# Tuning a minibinder against a Flavobacterium ABM domain

The surface this binder covers has two main parts: an exposed β-strand, whose backbone is available for hydrogen bonding, and a neighbouring helix that presents a mix of polar and aromatic side chains. Short stretches of loop form the rim. The target is an ABM domain-containing protein from Flavobacterium, and the sequence used here may be a single domain of it.

Target sequence: MIVAAFKFKVNPKFQEEFNKLYQHATTYVSQIDGYEGHEVFNGQNEYNMLVVYFRDKESFESWDKHPEHKKYKERGKKDLFLNYDVAVGEVFERSIK

Starting minibinder, 94 residues: VEVDFVENFYPRGGRTYPVYNARIRDPEDGGRRKRFLPLALPEEVLREPVDPDDPAARRRARRRQLRAFLRGLPPLLSPRELRALRRAARRVLR

Predicted structure:
């Protein structure tokens, strides 16, 4: 299992545009073979975390290289985000209560 | 814990396919944490294109994807999440 963790703060000027891109991204990532869902945390002080689950590295790479995702990444670097921090890792252990 | 089903439209090959995710949230935190799980695999989604302006076709696709989800191995869910998911599914499938 691969976990992609994306921590970010949305520029308030572009909040509506981010919301539309997030919905579009959810639609397209749902059609990646090996997409296993995601979680979003909307924290205090406009901090957010998006955690996306993939079956394997190949499935993650299919999303990472997806033309629509590349557009979102370019826009995020340009103006949608005040800051972001991305980590992608292989899951060694998982527990749910 | 609350569950609903979020609809999105996926364009491919000149056709439109409805994609449904279960959205799971806890009202105790004002919905600050949301979890999304796909109801169906891509091959199931791509079996039935839909005119987005046809509500009956959209309802049929949602029911079909939900049945596919319930037939598969359950995702890793807490007992509370599973109960809420089953309640939401009964409302859709009745």
């Amino acid at each position: 299992m691969i976990v992609a963790a994306f921590k970010f703060k949305v520029n308030p000027k572009f909040q509506e545009e981010f919301n539309k891109l997030y919905q579009h991204a959810t639609t397209y990532v749902s059609q990646i073979d090996g997409y296993e869902g995601h979680e979003v945390f909307n924290g205090q002080n406009e901090y957010n975390m998006l955690v996306v689950y993939f079956r394997d590295k190949e499935s993650f790479e299919s999303w990472d290289k997806h033309p629509e995702h590349k557009k979102y990444k370019e826009r995020g670097k340009k103006d949608l985000f005040l800051n972001y921090d991305v980590a992608v890792g292989e899951v060694f252990e998982r527990s749910i209560k | 814990v609350e569950v609903d089903f979020v609809e999105n439209f996926y364009p491919r090959g000149g056709r439109t396919y409805p994609v449904y995710n279960a959205r799971i949230r806890d009202p105790e935190d004002g919905g600050r944490r949301k979890r999304f799980l796909p109801l169906a695999l891509p091959e199931e989604v791509l079996r039935e294109p839909v005119d987005p302006d046809d509500p009956a076709a959209r309802r049929r696709a949602r029911r079909r994807q939900l049945r596919a989800f319930l037939r598969g191995l359950p995702p890793l869910l807490s007992p509370r999440e599973l109960r809420a998911l089953r309640r939401a599914a009964r409302r859709v499938l009745r």

All structures and effects on binding described here are computed rather than measured, so they may be mistaken.

In the starting model, the binder's third strand and the loop before it run alongside the target strand. Binder Arg32, Lys34 and Phe36 form backbone hydrogen bonds with target Asn42, Val40 and His38, respectively. Binder Asn8, Tyr10 and Pro11 in the first strand, Asn21 in the second, and Pro42 and Val45 in the first helix meet the target helix. Each variant is made from the running best and compared with it. Mutations come in pairs, so an outcome belongs to the pair.

## The paired strands and their surroundings

The first variant combines Phe36→Asn in the binder's third strand with Leu46→Pro in its first helix. Predicted affinity falls sharply. Originally, binder Phe36 rests against target His38, while binder Leu46 only grazes target Gln31. The variant cannot be placed reliably on the target, so its contacts are unknown. Asparagine gives up a broad nonpolar surface and proline tends to disrupt helices, so either could be responsible.

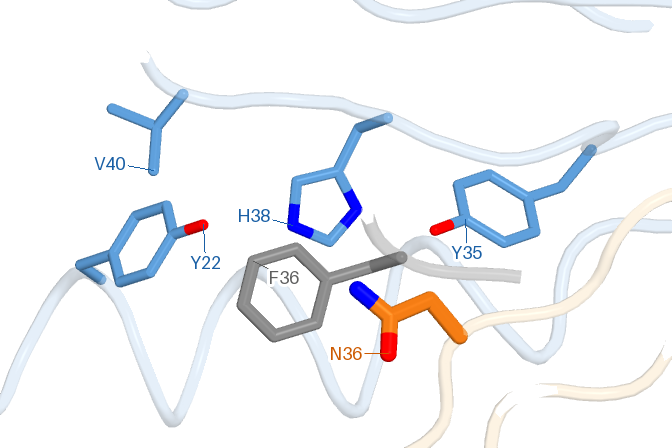
Binder Phe36→Asn, with the old side chain in gray, the new one in orange, and target Tyr22, Tyr35, His38 and Val40 in blue. Throughout, dashed lines are the polar contacts of just the one model drawn; some don't hold up in repeat predictions, and the text doesn't count them.

Pro11→Ala with Arg33→Lys is predicted to diminish binding. In the starting design, binder Pro11 lies against target Tyr28, and binder Arg33 forms a salt bridge with target Glu39 while leaning on target Phe41. No dependable arrangement emerges for the variant. Lysine keeps the charge but lacks arginine's flat guanidinium group, and alanine frees a backbone that proline restrains. Either difference may matter.

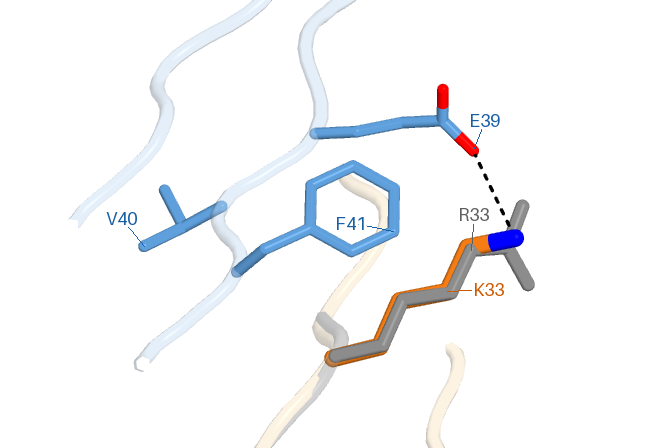
Binder Arg33→Lys beside target Glu39, Val40 and Phe41.

When Pro11→Met is paired with Lys34→His, predicted affinity falls. Binder Met11 trades proline's packing against target Tyr28 for a backbone hydrogen bond to that residue. Binder His34 keeps the backbone pairing with target Val40 but loses the packing that lysine supplies there. This suggests that hydrogen bonds alone do not make up for lost side-chain contact.

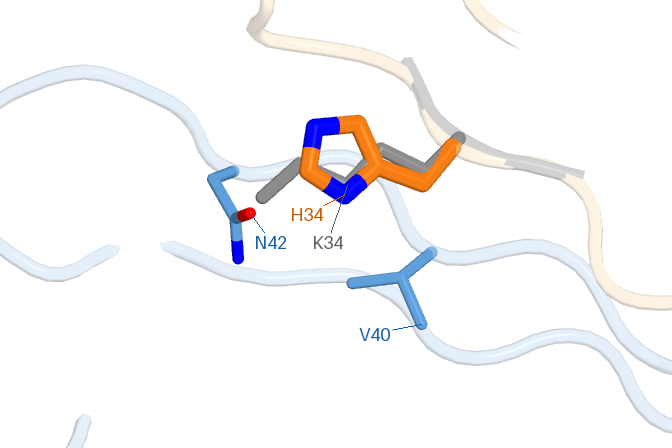
Binder Lys34→His near target Val40 and Asn42.

## Along the target helix

Pro11→Ser and Pro42→Asn together are predicted to diminish binding greatly. The two binder prolines sit against the target helix, at Tyr28 and Gln31 respectively, and the variant's position on the target is uncertain. Replacing rigid, nonpolar rings with more flexible polar residues plausibly costs both packing and local shape.

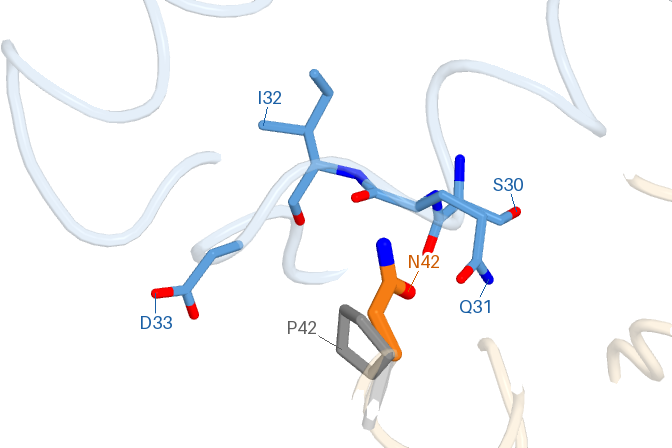
Binder Pro42→Asn, with the variant laid onto the earlier design's pose, near target Ser30, Gln31, Ile32 and Asp33.

With Asn8→Arg and Phe36→Leu, predicted affinity falls steeply. Binder Asn8 ordinarily hydrogen-bonds to target Gln23 and nestles against target Thr27, a spacing that may not suit the much longer arginine. Leucine at binder position 36 stays nonpolar but offers target His38 a branched shape in place of a ring. Without a trustworthy model of the complex, these explanations remain tentative.

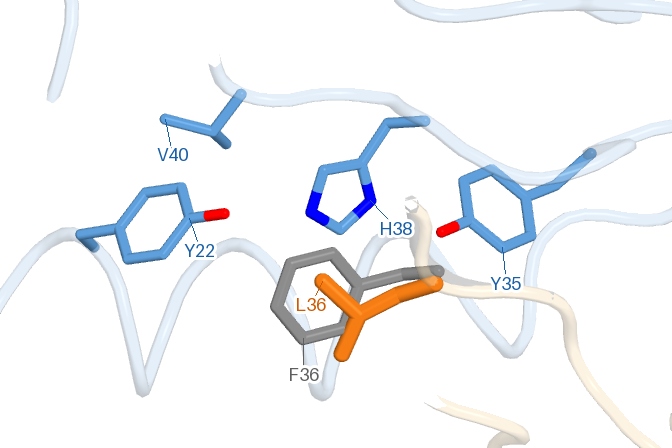
Binder Phe36→Leu among target Tyr22, Tyr35, His38 and Val40.

The next variant carries Tyr10→Leu and Arg33→His, and it is predicted to boost binding. Binder Leu10 covers the same target residues as the tyrosine, Thr27, Tyr28 and Gln31, so this patch does not appear to need an aromatic partner. Binder His33 stays against target Phe41 and replaces the salt bridge to target Glu39 with a hydrogen bond. Binder Pro11 loses its contact with target Tyr28.

The more compact side chains may fit these sites more comfortably, although the contacts do not show which mutation helps. Both are carried forward in the new running best.

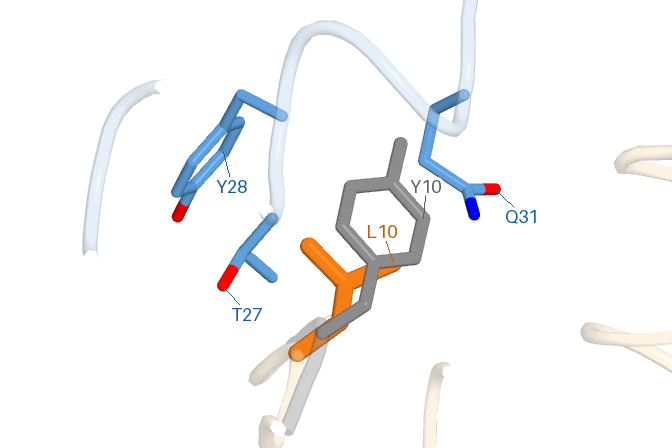
Binder Tyr10→Leu against target Thr27, Tyr28 and Gln31.

Adding Asn21→Asp and Leu77→Glu makes predicted affinity fall. Binder Asn21 hydrogen-bonds to target Ser30, whereas Asp21 finds no lasting partner. In a binder loop, Leu77 only brushes target Ile96, and Glu77 comes into equally faint contact with target Arg94 and Ile96, forming no salt bridge. A possible cost is bringing negative charges to the interface without good partners.

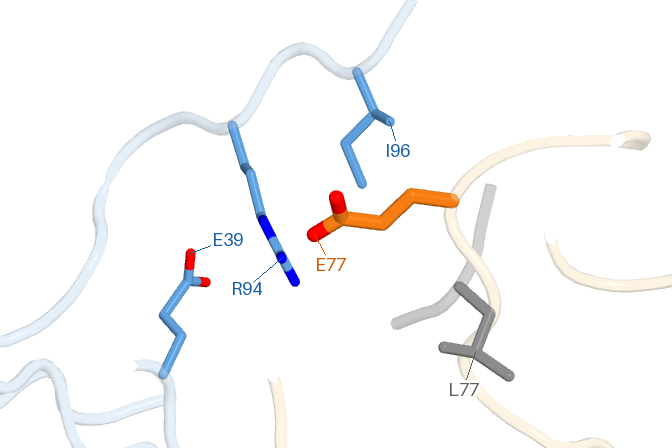
Binder Leu77→Glu with target Glu39, Arg94 and Ile96.

## The loop leading into the third strand

Val19→Ile with Arg32→Met leaves predicted affinity about the same. In the binder's second strand, the larger Ile19 settles against target Thr27 and Ser30, which valine scarcely reaches. Binder Met32 keeps the backbone bond to target Asn42 but gives up arginine's packing against target Asn42 and Gln44. The bond from binder Asn21 to target Ser30 also disappears. Gains and losses may cancel, and neither mutation is kept.

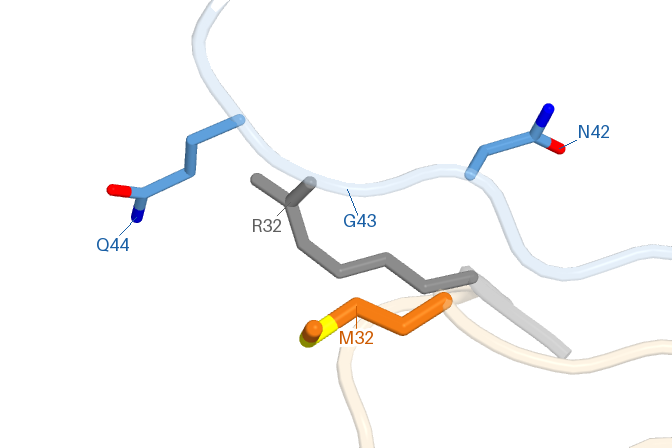
Binder Arg32→Met next to target Asn42, Gly43 and Gln44.

Arg32→Ser combined with Leu46→Phe is predicted to leave binding essentially unchanged. Binder Ser32 retains only the backbone bond to target Asn42, while binder Phe46 now rests on target Gln31. Binder Pro11, Val19 and Pro42 gain packing against target Tyr28, Ser30 and Asp33, respectively. However, binder Asn21 loses its bond to target Ser30, and binder Arg35 loses the salt bridge it makes with target Glu39 in the running best. The added packing brings no net benefit, and the variant is set aside.

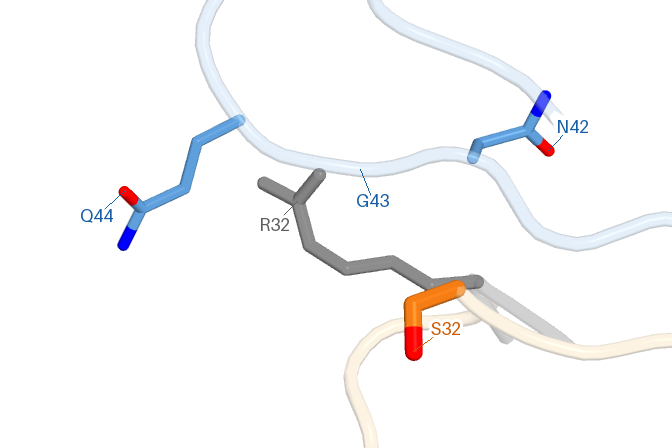
Binder Arg32→Ser next to target Asn42, Gly43 and Gln44.

## Side chains of the third strand

With His33→Phe and Lys34→Leu, predicted affinity falls. Binder Phe33 lies against target Glu39 and Phe41, but its ring cannot donate histidine's hydrogen bond to the carboxylate. Binder Leu34 preserves both backbone pairing and packing with target Val40. Elsewhere, binder Val19 gains contact with target Gln31, and binder Asn21 loses its bond to target Ser30. Placing a nonpolar ring beside an acidic group is one plausible cost.

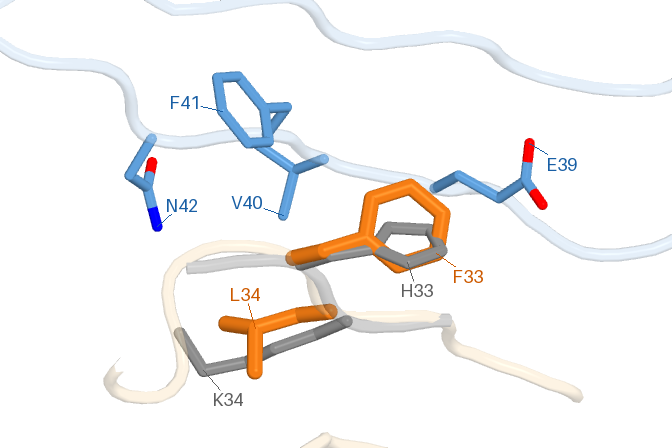
Binder His33→Phe and Lys34→Leu along target Glu39, Val40, Phe41 and Asn42.

Lys34→Trp and Pro38→Gln are together predicted to diminish binding. Binder Trp34 keeps the interactions with target Val40, adds a hydrogen bond to target Tyr22 and reaches target Asn42. Binder Gln38 stays against target Tyr35, and also touches target Ser30 and bonds to its backbone. Binder Val19 and Phe36 gain packing with target Gln31 and Thr26, while binder Asn21 loses its bond to target Ser30. These mostly richer contacts do not explain the result, though losing proline's rigidity might contribute.

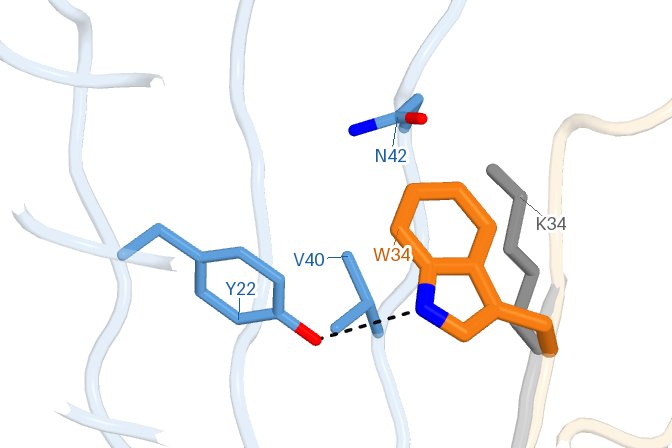
Binder Lys34→Trp near target Tyr22, Val40 and Asn42.

Lys34→Leu returns alongside Arg35→His, and predicted affinity falls a long way. In the running best, binder Lys34 lies against target Val40, and binder Arg35 packs and forms a salt bridge with target Glu39, despite the like charge of target Arg94 nearby. The variant has no reliable docked structure. Histidine is shorter than arginine and mostly neutral, so it may serve the glutamate poorly, but the leucine could share the blame.

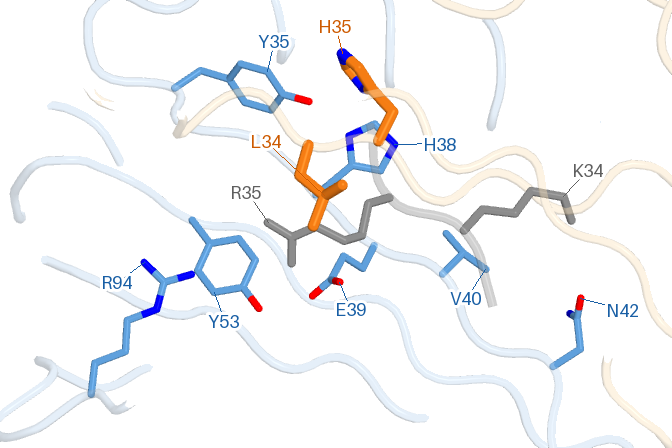
Binder Lys34→Leu and Arg35→His, with target residues including His38, Glu39, Val40 and Arg94.

The pairing of Asn8→Leu with Arg35→Ser is predicted to diminish binding severely. Leucine's side chain cannot reproduce the hydrogen bond from binder Asn8 to target Gln23, and serine has neither the reach nor the charge that binder Arg35 offers target Glu39. The modelled complex is too uncertain to read, but the variant may weaken its hold on the helix and the strand at once.

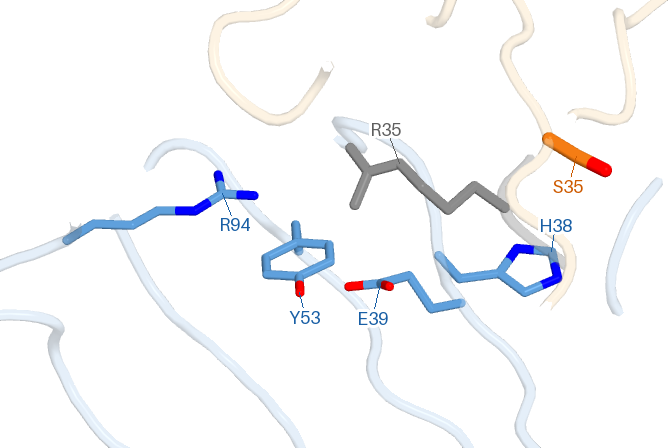
Binder Arg35→Ser, with the variant superimposed on the earlier design's pose, near target His38, Glu39, Tyr53 and Arg94.

For His33→Lys with Leu46→Tyr, predicted affinity falls sharply. Binder Lys33 turns the hydrogen bond with target Glu39 into a salt bridge and stays against target Phe41. Binder Tyr46, like the leucine, hardly meets target Gln31. Binder Val19 gains contact with that glutamine, and binder Asn21 loses its bond to target Ser30. These modest shifts do not account for so large a drop, and they show that a new salt bridge is no guarantee of a better design.

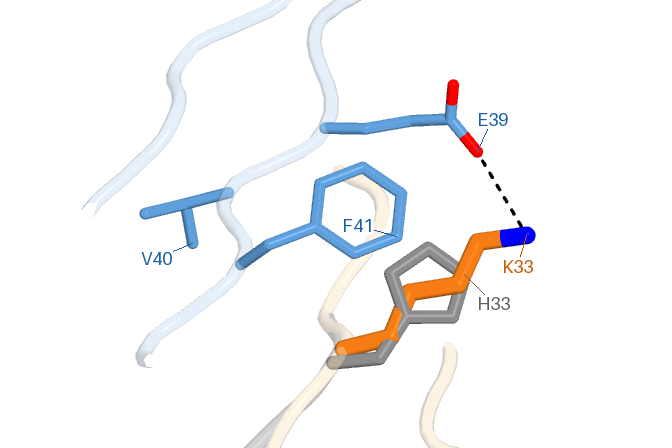
Binder His33→Lys beside target Glu39, Val40 and Phe41.

## Around target Tyr35 and His38

Asn21→His together with Phe36→Met is predicted to boost binding. Where binder Asn21 bonds to target Ser30, His21 rests against target Thr26 and hydrogen-bonds to target Tyr35. Binder Met36 retains both backbone pairing and packing with target His38, and binder Lys34 gains contact with target Tyr22.

Histidine offers a flat ring and a polar group in one side chain, which may suit this partly polar surface, and flexible methionine may give its neighbours room to settle. Neither effect is isolated, and both mutations pass into the running best.

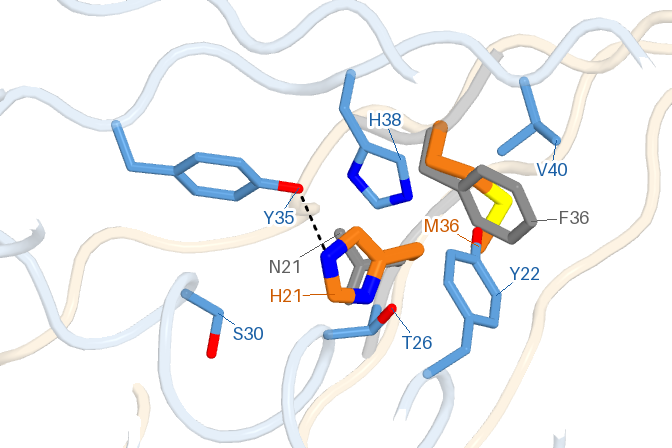
Binder Asn21→His and Phe36→Met among target Tyr22, Thr26, Ser30, Tyr35, His38 and Val40.

When Asn8→Gln accompanies the reversal Met36→Phe, predicted affinity falls. Binder Gln8 hydrogen-bonds to target Gln23, including its backbone, and to target Thr26, but no longer lies against target Thr27. Binder Phe36 keeps the interactions with target His38 and adds contact with target Val40, while binder Lys34 loses its packing against target Tyr22 and Val40. The ring may crowd the lysine aside, although the glutamine could also contribute.

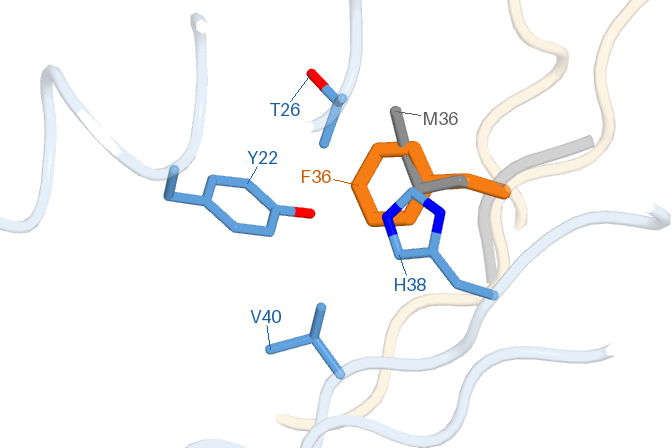
Binder Met36→Phe among target Tyr22, Thr26, His38 and Val40.

Arg32→Tyr with Pro38→Trp is predicted to diminish binding greatly. In the running best, binder Arg32 hydrogen-bonds to the backbone of target Asn42 and lies against target Gln44, while binder Pro38 rests on target Tyr35. No convincing placement is found for the variant. Bulky rings at both ends of the paired segment may keep the strands from lining up.

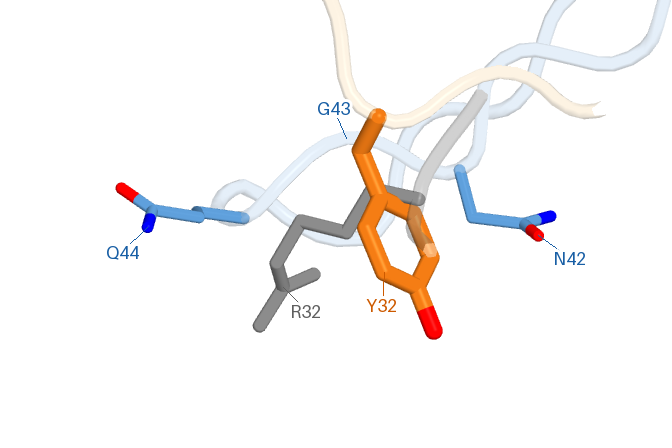
Binder Arg32→Tyr, with the variant overlaid on the earlier design's pose, beside target Asn42, Gly43 and Gln44.

## The interface as a whole

The best design overall carries Tyr10→Leu, Asn21→His, Arg33→His and Phe36→Met. Its predicted affinity is far above that of the starting design, and its interface is modelled with confidence.

Final sequence: VEVDFVENFLPRGGRTYPVYHARIRDPEDGGRHKRMLPLALPEEVLREPVDPDDPAARRRARRRQLRAFLRGLPPLLSPRELRALRRAARRVLR

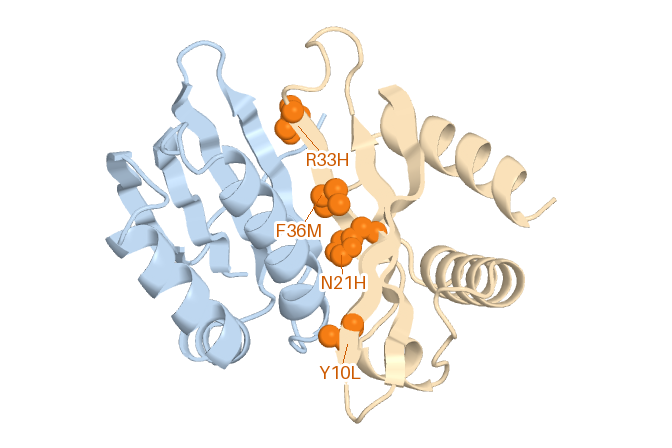
The final complex, with the target in pale blue, the binder in pale orange and the side chains that differ from the start as orange spheres.

The predictions favor a binder that pairs its backbone with target His38, Val40 and Asn42 through binder positions 36, 34 and 32. Along this segment, the preferred combination has flexible, nonpolar Met36 against target His38, the long chain of Lys34 across target Tyr22 and Val40, and His33, which can both hydrogen-bond to target Glu39 and lie against target Phe41. Binder Arg35 also stays beside target Glu39. Binder position 32 is more permissive, accepting methionine or serine in the pairs tested.

On the helix side, the predictions favor moderately sized binder residues: a short amide at position 8 for target Gln23, leucine at 10 for target Thr27, Tyr28 and Gln31, and a polar ring at 21 for target Thr26 and Tyr35. Binder Pro38, Pro42 and Leu76 complete the interface with nonpolar packing.

The changes they disfavor, each seen only alongside another mutation, include replacing binder prolines 11, 38 or 42, putting proline in the first helix, adding unpartnered acidic groups, placing bulky rings at both ends of the paired segment, and substituting binder Asn8, Lys34 or Arg35. Extra contacts alone are a poor guide on this surface, where the predictions favor intact strand pairing supported by side chains that fit alongside their neighbours.